Student: The target is a GrpB family protein: MTAPDPDLLLEADRLRREVDLLLKTRLARPVEHVGSTAVPGLPSKPTVDLLGAVHDLDTADAAASALIAAGWELIPPEVDYRPWRRFWVLPDGDHRRAHLYLIAADHPRVDDLVRFRDHLRSDRRTAAAYGALKHRLARQHVLDRDAYTRAKMSFIDEVLDGLGDR

The starting minibinder is: MSTALKLAIVEFYRELVAKLNKKQKEEYRKFLKGKADEAKRLGDKVAFEFWDYNYAVFNVLARGWINNQ

Computed backbone of the complex, before any changes:
């Protein structure tokens, strides 16, 4: 994992704008660049994470044809096992260029993702701690992707709980 | 397709993918794509839906694209 470079940031901005255009009125808010690549200096895999706050998940499902036509692939909900979202991937071979999370705008995960990103942007100590955690977990991720995800979520929840008013 | 059938397909591929090496995964991907393409060419919508779903599930599991938060 390496810090995001200017090319990746340009890619993120371009993809964010493209998804904004594809989804238009289905979005309750503009698409957000979230995740580690949205935090300057934070080591990450070169995969852009985008958040689309949609009016509801039926609206997200209605956008499927447009997303497919633009090259996005849906992770089947039966594999994702997160009924509160739709998880889309923009592939480049076996590499994931981007992730798109479509989540109902009233779901607390929407604000959680934005607040976590904003906190890491403003608190270098927490960003470094998160980077170190991800580095440690990446050495173990081959054995258990679920454990990797749960450990990251536990850290995120703990940080957000510390900010109060959740 | 029923939710029960979809879940059975997911479980089948979780077990299968764990047994395949890189070359075998690519061969199986081509097999599934071929089945979906054939169904589409024949205009068999039910078969296309079935094989396209199998292809989608296999690809996600074989590439390890699950549980990304």
């Amino acid at each position: 994992m390496t810090a995001p470079d200017p090319d990746l940031l340009l890619e993120a901005d371009r993809l964010r704008r493209e998804v904004d255009l594809l989804l238009k009125t289905r979005l309750a808010r503009p698409v957000e660049h979230v995740g580690s690549t949205a935090v300057p200096g934070l080591p990450s895999k070169p995969t852009v994470d985008l958040l689309g706050a949609v009016h509801d998940l039926d609206t997200a499902d209605a956008a499927a044809s447009a997303l497919i036509a633009a090259g996005w692939e849906l992770i089947p909900p039966e594999v994702d096992y997160r009924p509160w979202r739709r998880f889309w991937v923009l592939p480049d071979g076996d590499h994931r260029r981007a992730h798109l999370y479509l989540i109902a705008a009233d779901h607390p995960r929407v604000d959680d993702l934005v607040r976590f990103r904003d906190h890491l942007r403003s608190d270098r100590r927490t960003a470094a701690a998160y980077g170190a955690l991800k580095h440690r977990l990446a050495r173990q991720h081959v054995l258990d992707r679920d454990a990797y995800t749960r450990a990251k979520m536990s850290f995120i929840d703990e940080v957000l709980d510390g900010l109060g008013d959740r | 397709m029923s939710t029960a059938l979809k879940l059975a397909i997911v479980e089948f591929y979780r077990e299968l993918v764990a047994k395949l090496n890189k070359k075998q995964k690519e061969e199986y991907r081509k097999f599934l794509k071929g089945k979906a393409d054939e169904a589409k060419r024949l205009g068999d919508k039910v078969a296309f839906e079935f094989w396209d779903y199998n292809y989608a599930v296999f690809n996600v599991l074989a590439r390890g694209w699950i549980n990304n938060q």

Where do they meet?

Tutor: The binder's first and third helices cover target Ile75, Pro76, Glu78 and Val79, while its tail reaches target Arg85, Phe87 and Lys152. However plausible, all structures and binding effects here are computed, not measured. Each trial modifies the template, the best design so far.

Student: Can you tell me whether Val60Ala improves affinity?

Tutor: Yes, predicted affinity improves, making this the template. Both side chains touch target Ile75 from helix 3. Binder Ala56 now reaches target Pro76, and target Glu73 exchanges a salt bridge with binder Arg63 for a hydrogen bond with binder Tyr55. The smaller residue may let the helix settle closer.

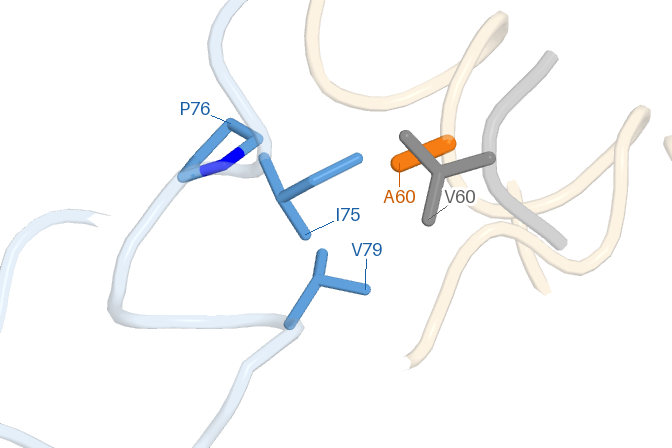
Val60Ala, with the old side chain gray, the new one orange, and target Ile75, Pro76 and Val79 blue. The close-ups each come from a single predicted structure, whose polar contacts are dashed; the description keeps to bonds found in a majority of the models.

Student: Briefly, Arg14Val with Arg63Val, and binding?

Tutor: They greatly impair predicted binding, so the template stays. Binder Arg14, in helix 1, hydrogen-bonds to target Tyr81, and binder Arg63, in helix 3, to the backbone of target Gly93. Valine side chains can do neither, but the variant has no reliable placement, so the cause is uncertain.

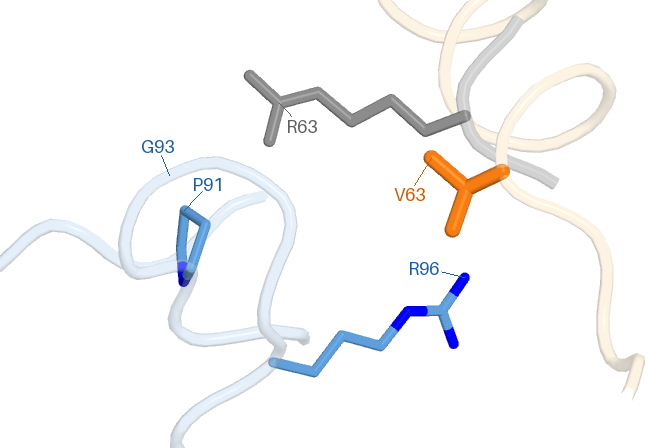
Arg63Val beside target Pro91, Gly93 and Arg96.

Student: What's the binding outcome of Arg14Ala, Arg63Tyr and Ile66Arg?

Tutor: A large predicted reduction, leaving the template unchanged. The same two arginines go, and a charge replaces the tail's hydrophobic contact with target Val79. Any of these could hurt, and again the binder cannot be placed with confidence.

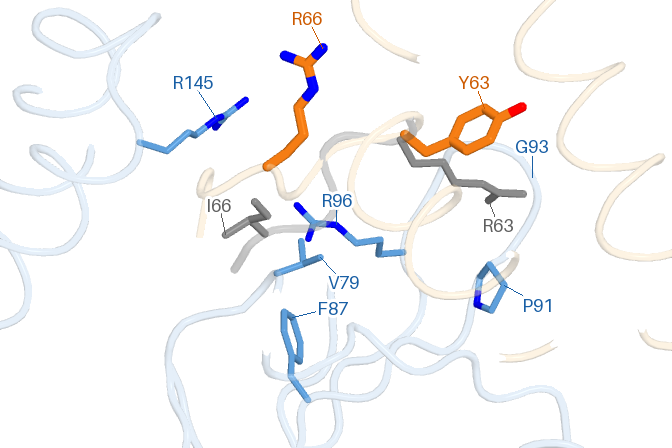
Ile66Arg and Arg63Tyr laid onto the earlier pose, near target Val79, Phe87, Gly93 and Arg96.

Student: How do you rate Lys6Thr with Ala56Trp?

Tutor: Most likely neutral, by prediction, so neither is kept. In helix 1, threonine touches target Glu78 as lysine does. In helix 3, tryptophan keeps target Pro76 and adds target Ile68, Glu73 and Leu74, while binder Tyr55 loses its hydrogen bond. Touching more surface need not help.

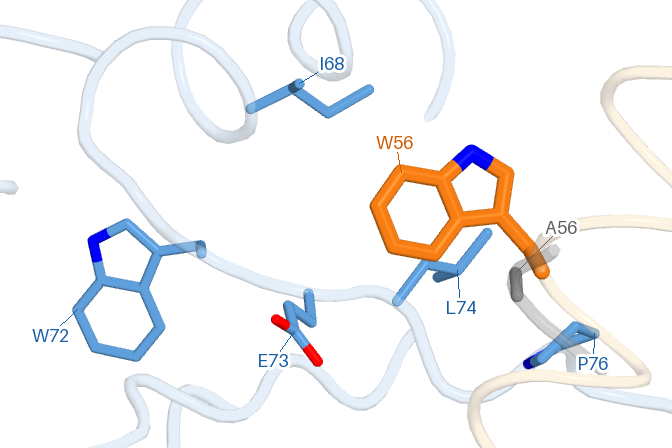
Ala56Trp among target Ile68, Glu73, Leu74 and Pro76.

Student: Do Ala56Leu, Arg63Gln and Asn67Ser weaken the interaction?

Tutor: No, the modelled interaction tightens, and all three enter the template. Leucine spans target Glu73 and Pro76, where alanine meets only the proline. Glutamine lies against target Arg96 and hydrogen-bonds to it, replacing the bond to target Gly93 and perhaps easing repulsion between arginines. In the tail, where asparagine has no steady partner, serine bonds to target Arg85 and touches target Phe87 and Tyr101. The whole binder also shifts, so no single swap earns the credit.

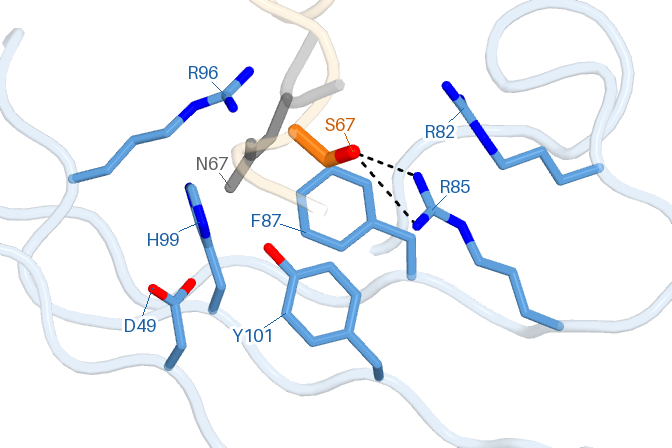
Asn67Ser near target Arg85, Phe87 and Tyr101.

Student: How does a variant with Glu26Lys, Trp65Ile and Asn68Phe fare against the template?

Tutor: It is predicted to fare better and becomes the template. In helix 2, lysine replaces an unengaged glutamate and forms a salt bridge with target Asp94, as binder Arg29 now does too. Tail position 65 leaves target Arg96, Arg145 and Tyr148 for target Ile75, Val79, Asp80 and Phe87. Position 68 trades hydrogen bonds, including one to target Asp49, for packing against target Leu113, Met153 and Ile156. Charge pairing and hydrophobic burial may both contribute, although binder Ser67 loses its recent contacts.

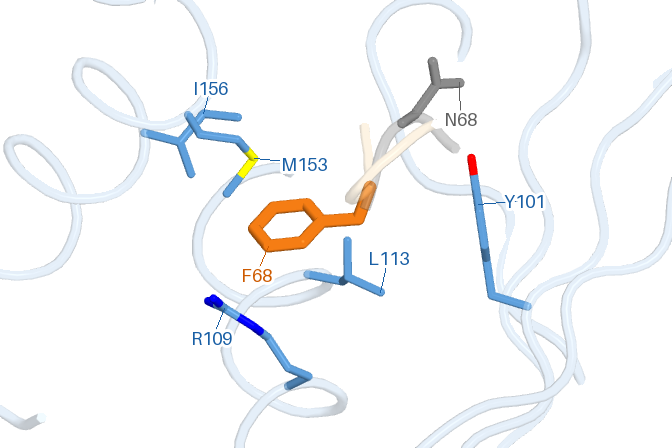
Asn68Phe near target Leu113, Met153 and Ile156, with the old binder laid onto the new pose.

Student: Could you tell me whether Tyr53Phe with Gln63Asn improves affinity?

Tutor: No, predicted affinity drops sharply, and the template holds. In helix 3, phenylalanine still rests on target Pro76 but lacks the hydroxyl that bonds to target Glu78. Asparagine, one carbon shorter than glutamine, loses the hydrogen bonds to target Arg96 and the Asp94 backbone. Either loss could explain the drop.

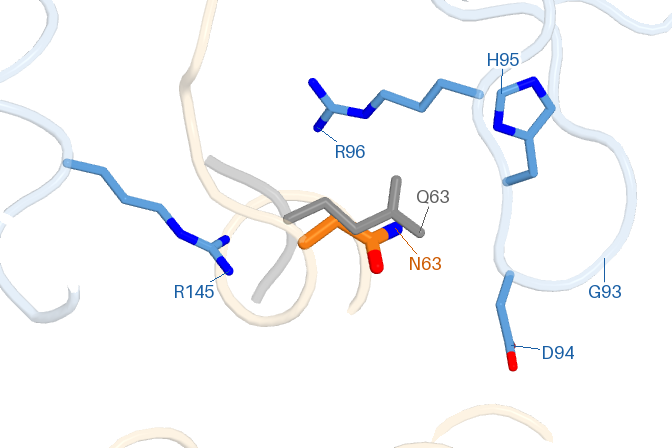
Gln63Asn beside target Asp94, Arg96 and Arg145.

Student: In short, what do Lys26Arg and Arg29Thr do to binding?

Tutor: They have no appreciable predicted effect, and neither is adopted. Arginine at 26 preserves the salt bridge to target Asp94, while threonine at 29 gives up the second one. One positive partner may be enough.

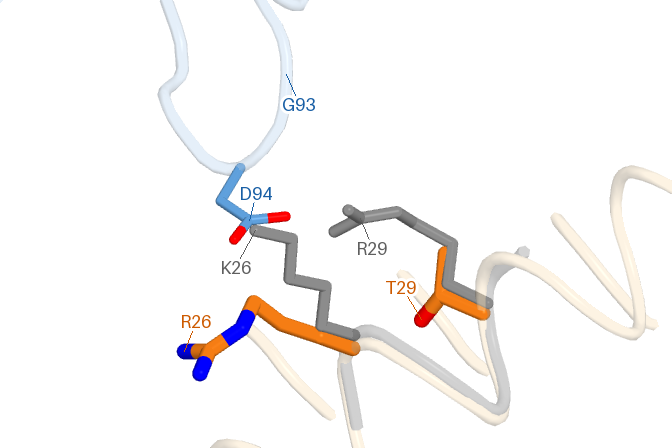
Lys26Arg and Arg29Thr near target Gly93 and Asp94.

Student: What's the outcome of Tyr53Leu with Ile65Val?

Tutor: A reduction in computed binding, so the template stands. Leucine loses tyrosine's bond to target Glu78 and only grazes target Pro76. The smaller valine keeps target Val79, Asp80 and Phe87 but no longer reaches target Ile75. Both plausibly leave this patch less well covered.

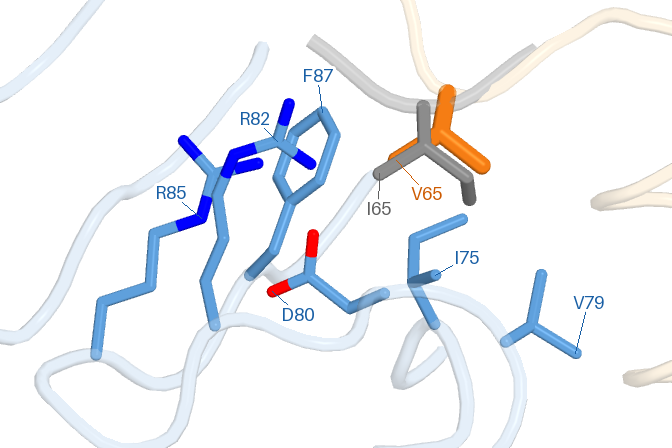
Ile65Val among target Ile75, Val79, Asp80 and Phe87.

Student: Rate Tyr55Val with Gly64Ala.

Tutor: Very harmful, the predictions suggest, so both are dropped. Valine in helix 3 loses tyrosine's packing and hydrogen bond with target Glu73. At the start of the tail, alanine loses glycine's backbone bond to target Arg96, and neighboring binder Gln63 loses its own bond there. Glycine may permit a turn that alanine resists, though this trial doesn't isolate that.

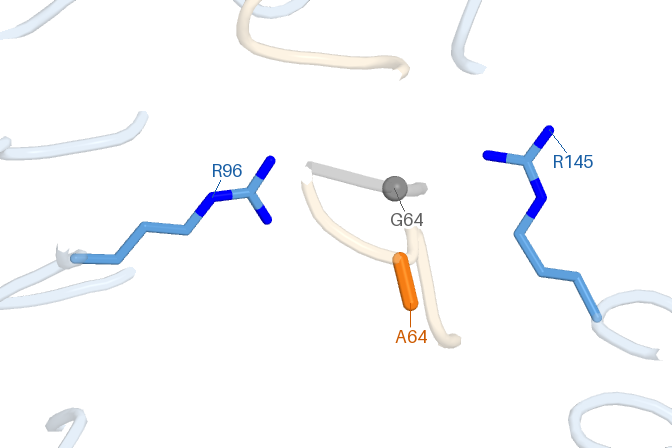
Gly64Ala beside target Arg96 and Arg145.

Student: Does Arg14Lys with Lys33Pro weaken the interaction?

Tutor: No, the modelled interaction is essentially unaffected, and the template remains. Lysine hydrogen-bonds to target Tyr81, which arginine only brushes in this template. Proline removes a marginal contact with target Glu73. It often disrupts helices, but seems tolerated at this point in helix 2.

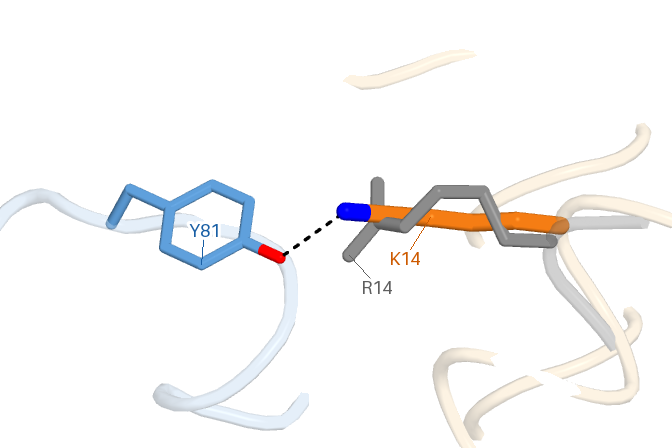
Arg14Lys beside target Tyr81.

Student: How does the variant with Tyr55Lys, Ile65Leu and Phe68Lys compare?

Tutor: It fares far worse in prediction and is set aside. Lysine at 55 replaces tyrosine's contacts with a salt bridge to the same target Glu73. Leucine, branched differently from isoleucine, retains only target Val79. Lysine at 68 abandons phenylalanine's hydrophobic pocket and lies near target Lys45. Lost burial and like-charge repulsion are both plausible costs.

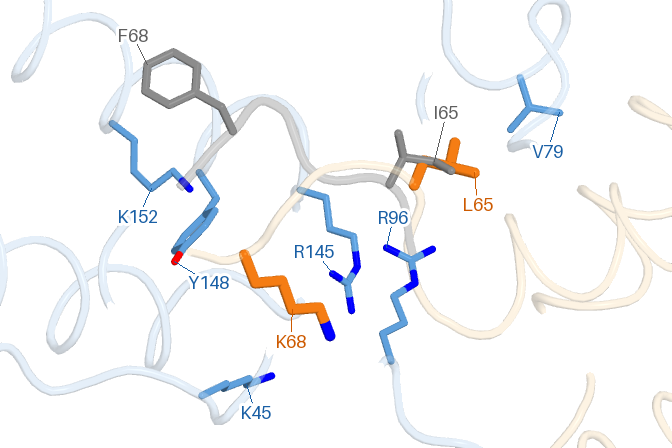
Phe68Lys and Ile65Leu near target Lys45 and Val79, with the old binder laid onto the new pose.

Student: Can you say whether Leu56Asn with Asn59Arg improves affinity?

Tutor: No, predicted affinity falls, so the template is retained. Arginine turns a faint helix 3 contact with target Glu73 into a salt bridge and touches target Pro91. However, position 56 keeps only target Pro76, and binder Lys6 and Leu7 come off target Glu78. The added charge pairing apparently doesn't repay the lost packing.

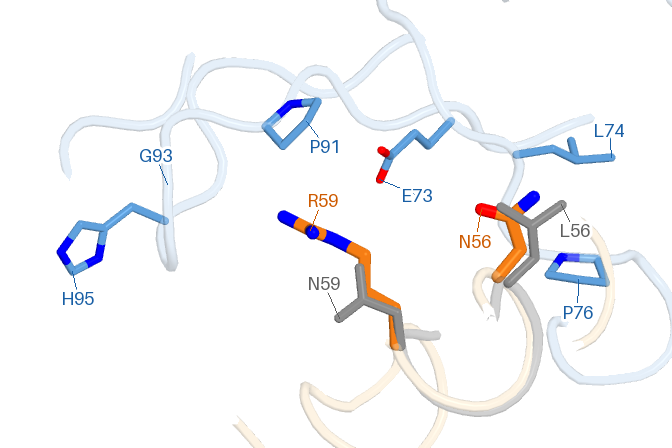
Leu56Asn and Asn59Arg near target Glu73, Pro76 and Pro91.

Student: Briefly, the binder swap Lys45Ala and binding?

Tutor: No predicted effect, and it isn't carried forward. Neither residue at this helix 3 position steadily contacts the target. Binder Phe68 gains target Phe116 as a neighbor, without evident benefit.

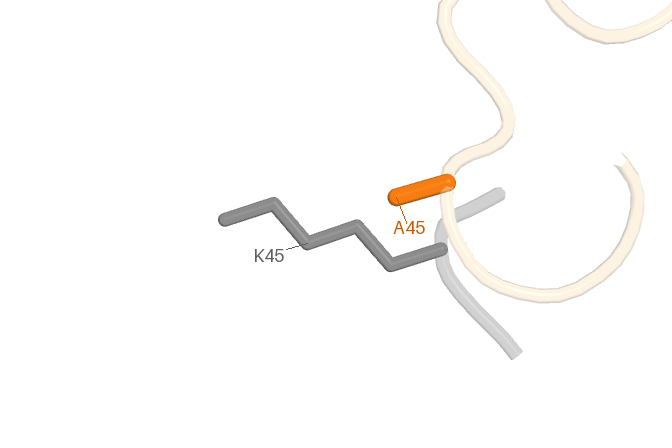
Binder Lys45Ala, with no target residue close enough to draw.

Student: What's the binding outcome of Arg29Ser, Gln63Trp and Ile65Trp?

Tutor: A large predicted reduction, so none is kept. Serine gives up a salt bridge to target Asp94. Tryptophan at 63 rests against that aspartate but loses all of glutamine's hydrogen bonds to the target. Tryptophan at 65 keeps target Ile75 and adds target Arg96, yet leaves target Val79, Asp80 and Phe87. Neighboring binder Ile66 also comes away from target Arg85, Phe87 and His99, suggesting that the bulky rings displace the tail.

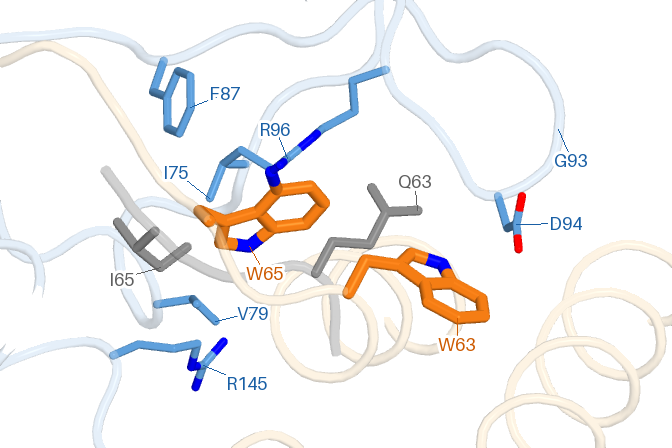
Ile65Trp and Gln63Trp near target Ile75, Val79, Phe87, Asp94 and Arg96.

Student: How would you rate Val46Glu with Asp52Asn?

Tutor: Most likely beneficial, as modelled, and both join the template. Neither helix 3 position has a steady target partner before or after. Elsewhere, binder Phe68 gains target Gly35 and Phe116 while losing target Met153, and binder Gln63 loses a backbone bond to target Arg145. These contacts don't clearly explain the gain.

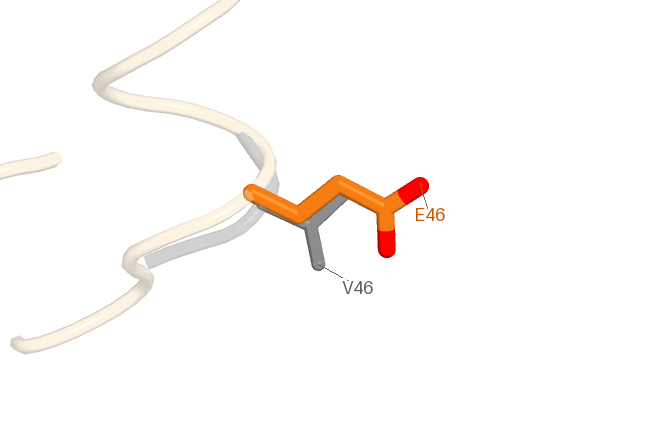
Val46Glu, with no target residue near enough to appear.

Student: Does Glu27Ala weaken the interaction?

Tutor: No, the predicted interaction is essentially unaffected, and the template stays. Neither glutamate nor alanine at this helix 2 position makes a lasting contact with the target, so there is probably little to lose or gain.

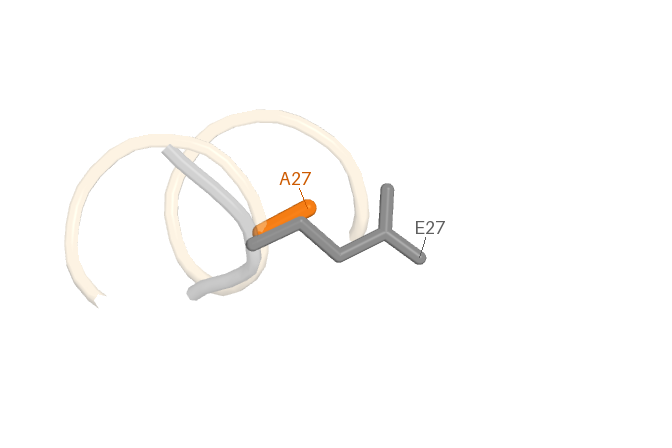
Glu27Ala, with no target residue close enough to show.

Student: Which design is best overall?

Tutor: The template carrying Glu26Lys, Val46Glu, Asp52Asn, Ala56Leu, Val60Ala, Arg63Gln, Trp65Ile, Asn67Ser and Asn68Phe. It is predicted to bind far better than the starting design, and its interface is modelled with confidence. Its sequence is: MSTALKLAIVEFYRELVAKLNKKQKKEYRKFLKGKADEAKRLGDKEAFEFWNYNYLVFNALAQGIISFQ

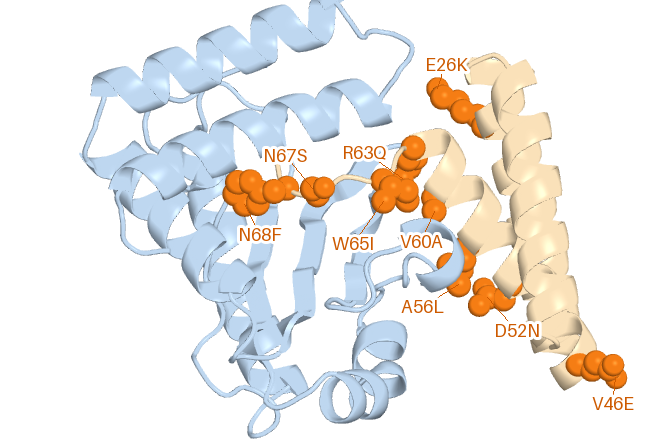
The whole final complex, with the target pale blue, the binder pale orange, and side chains that differ from the start as orange spheres.

Student: So what does this target want from a binder?

Tutor: The predictions favor helices that cover target Ile75, Pro76 and Val79 with nonpolar side chains, here binder Val10, Leu56, Val57, Leu61 and a small Ala60. Around that patch, binder Tyr53 and Tyr55 hydrogen-bond to target Glu78 and Glu73, and a positive residue at binder position 26 pairs with target Asp94. They also favor glutamine at binder position 63 followed by glycine, both bonding to target Arg96. In the tail, they prefer isoleucine at 65 against target Ile75 and Val79, isoleucine at 66 against target Phe87 and His99, and phenylalanine at 68 in the pocket lined by target Leu113, Phe116 and Ile156.

Most swaps come in groups, so blame for any one is tentative. Still, the predictions argue against replacing either tyrosine or the glycine, putting shorter or much bulkier side chains at binder positions 63 and 65, and placing positive charges at binder positions 66 and 68.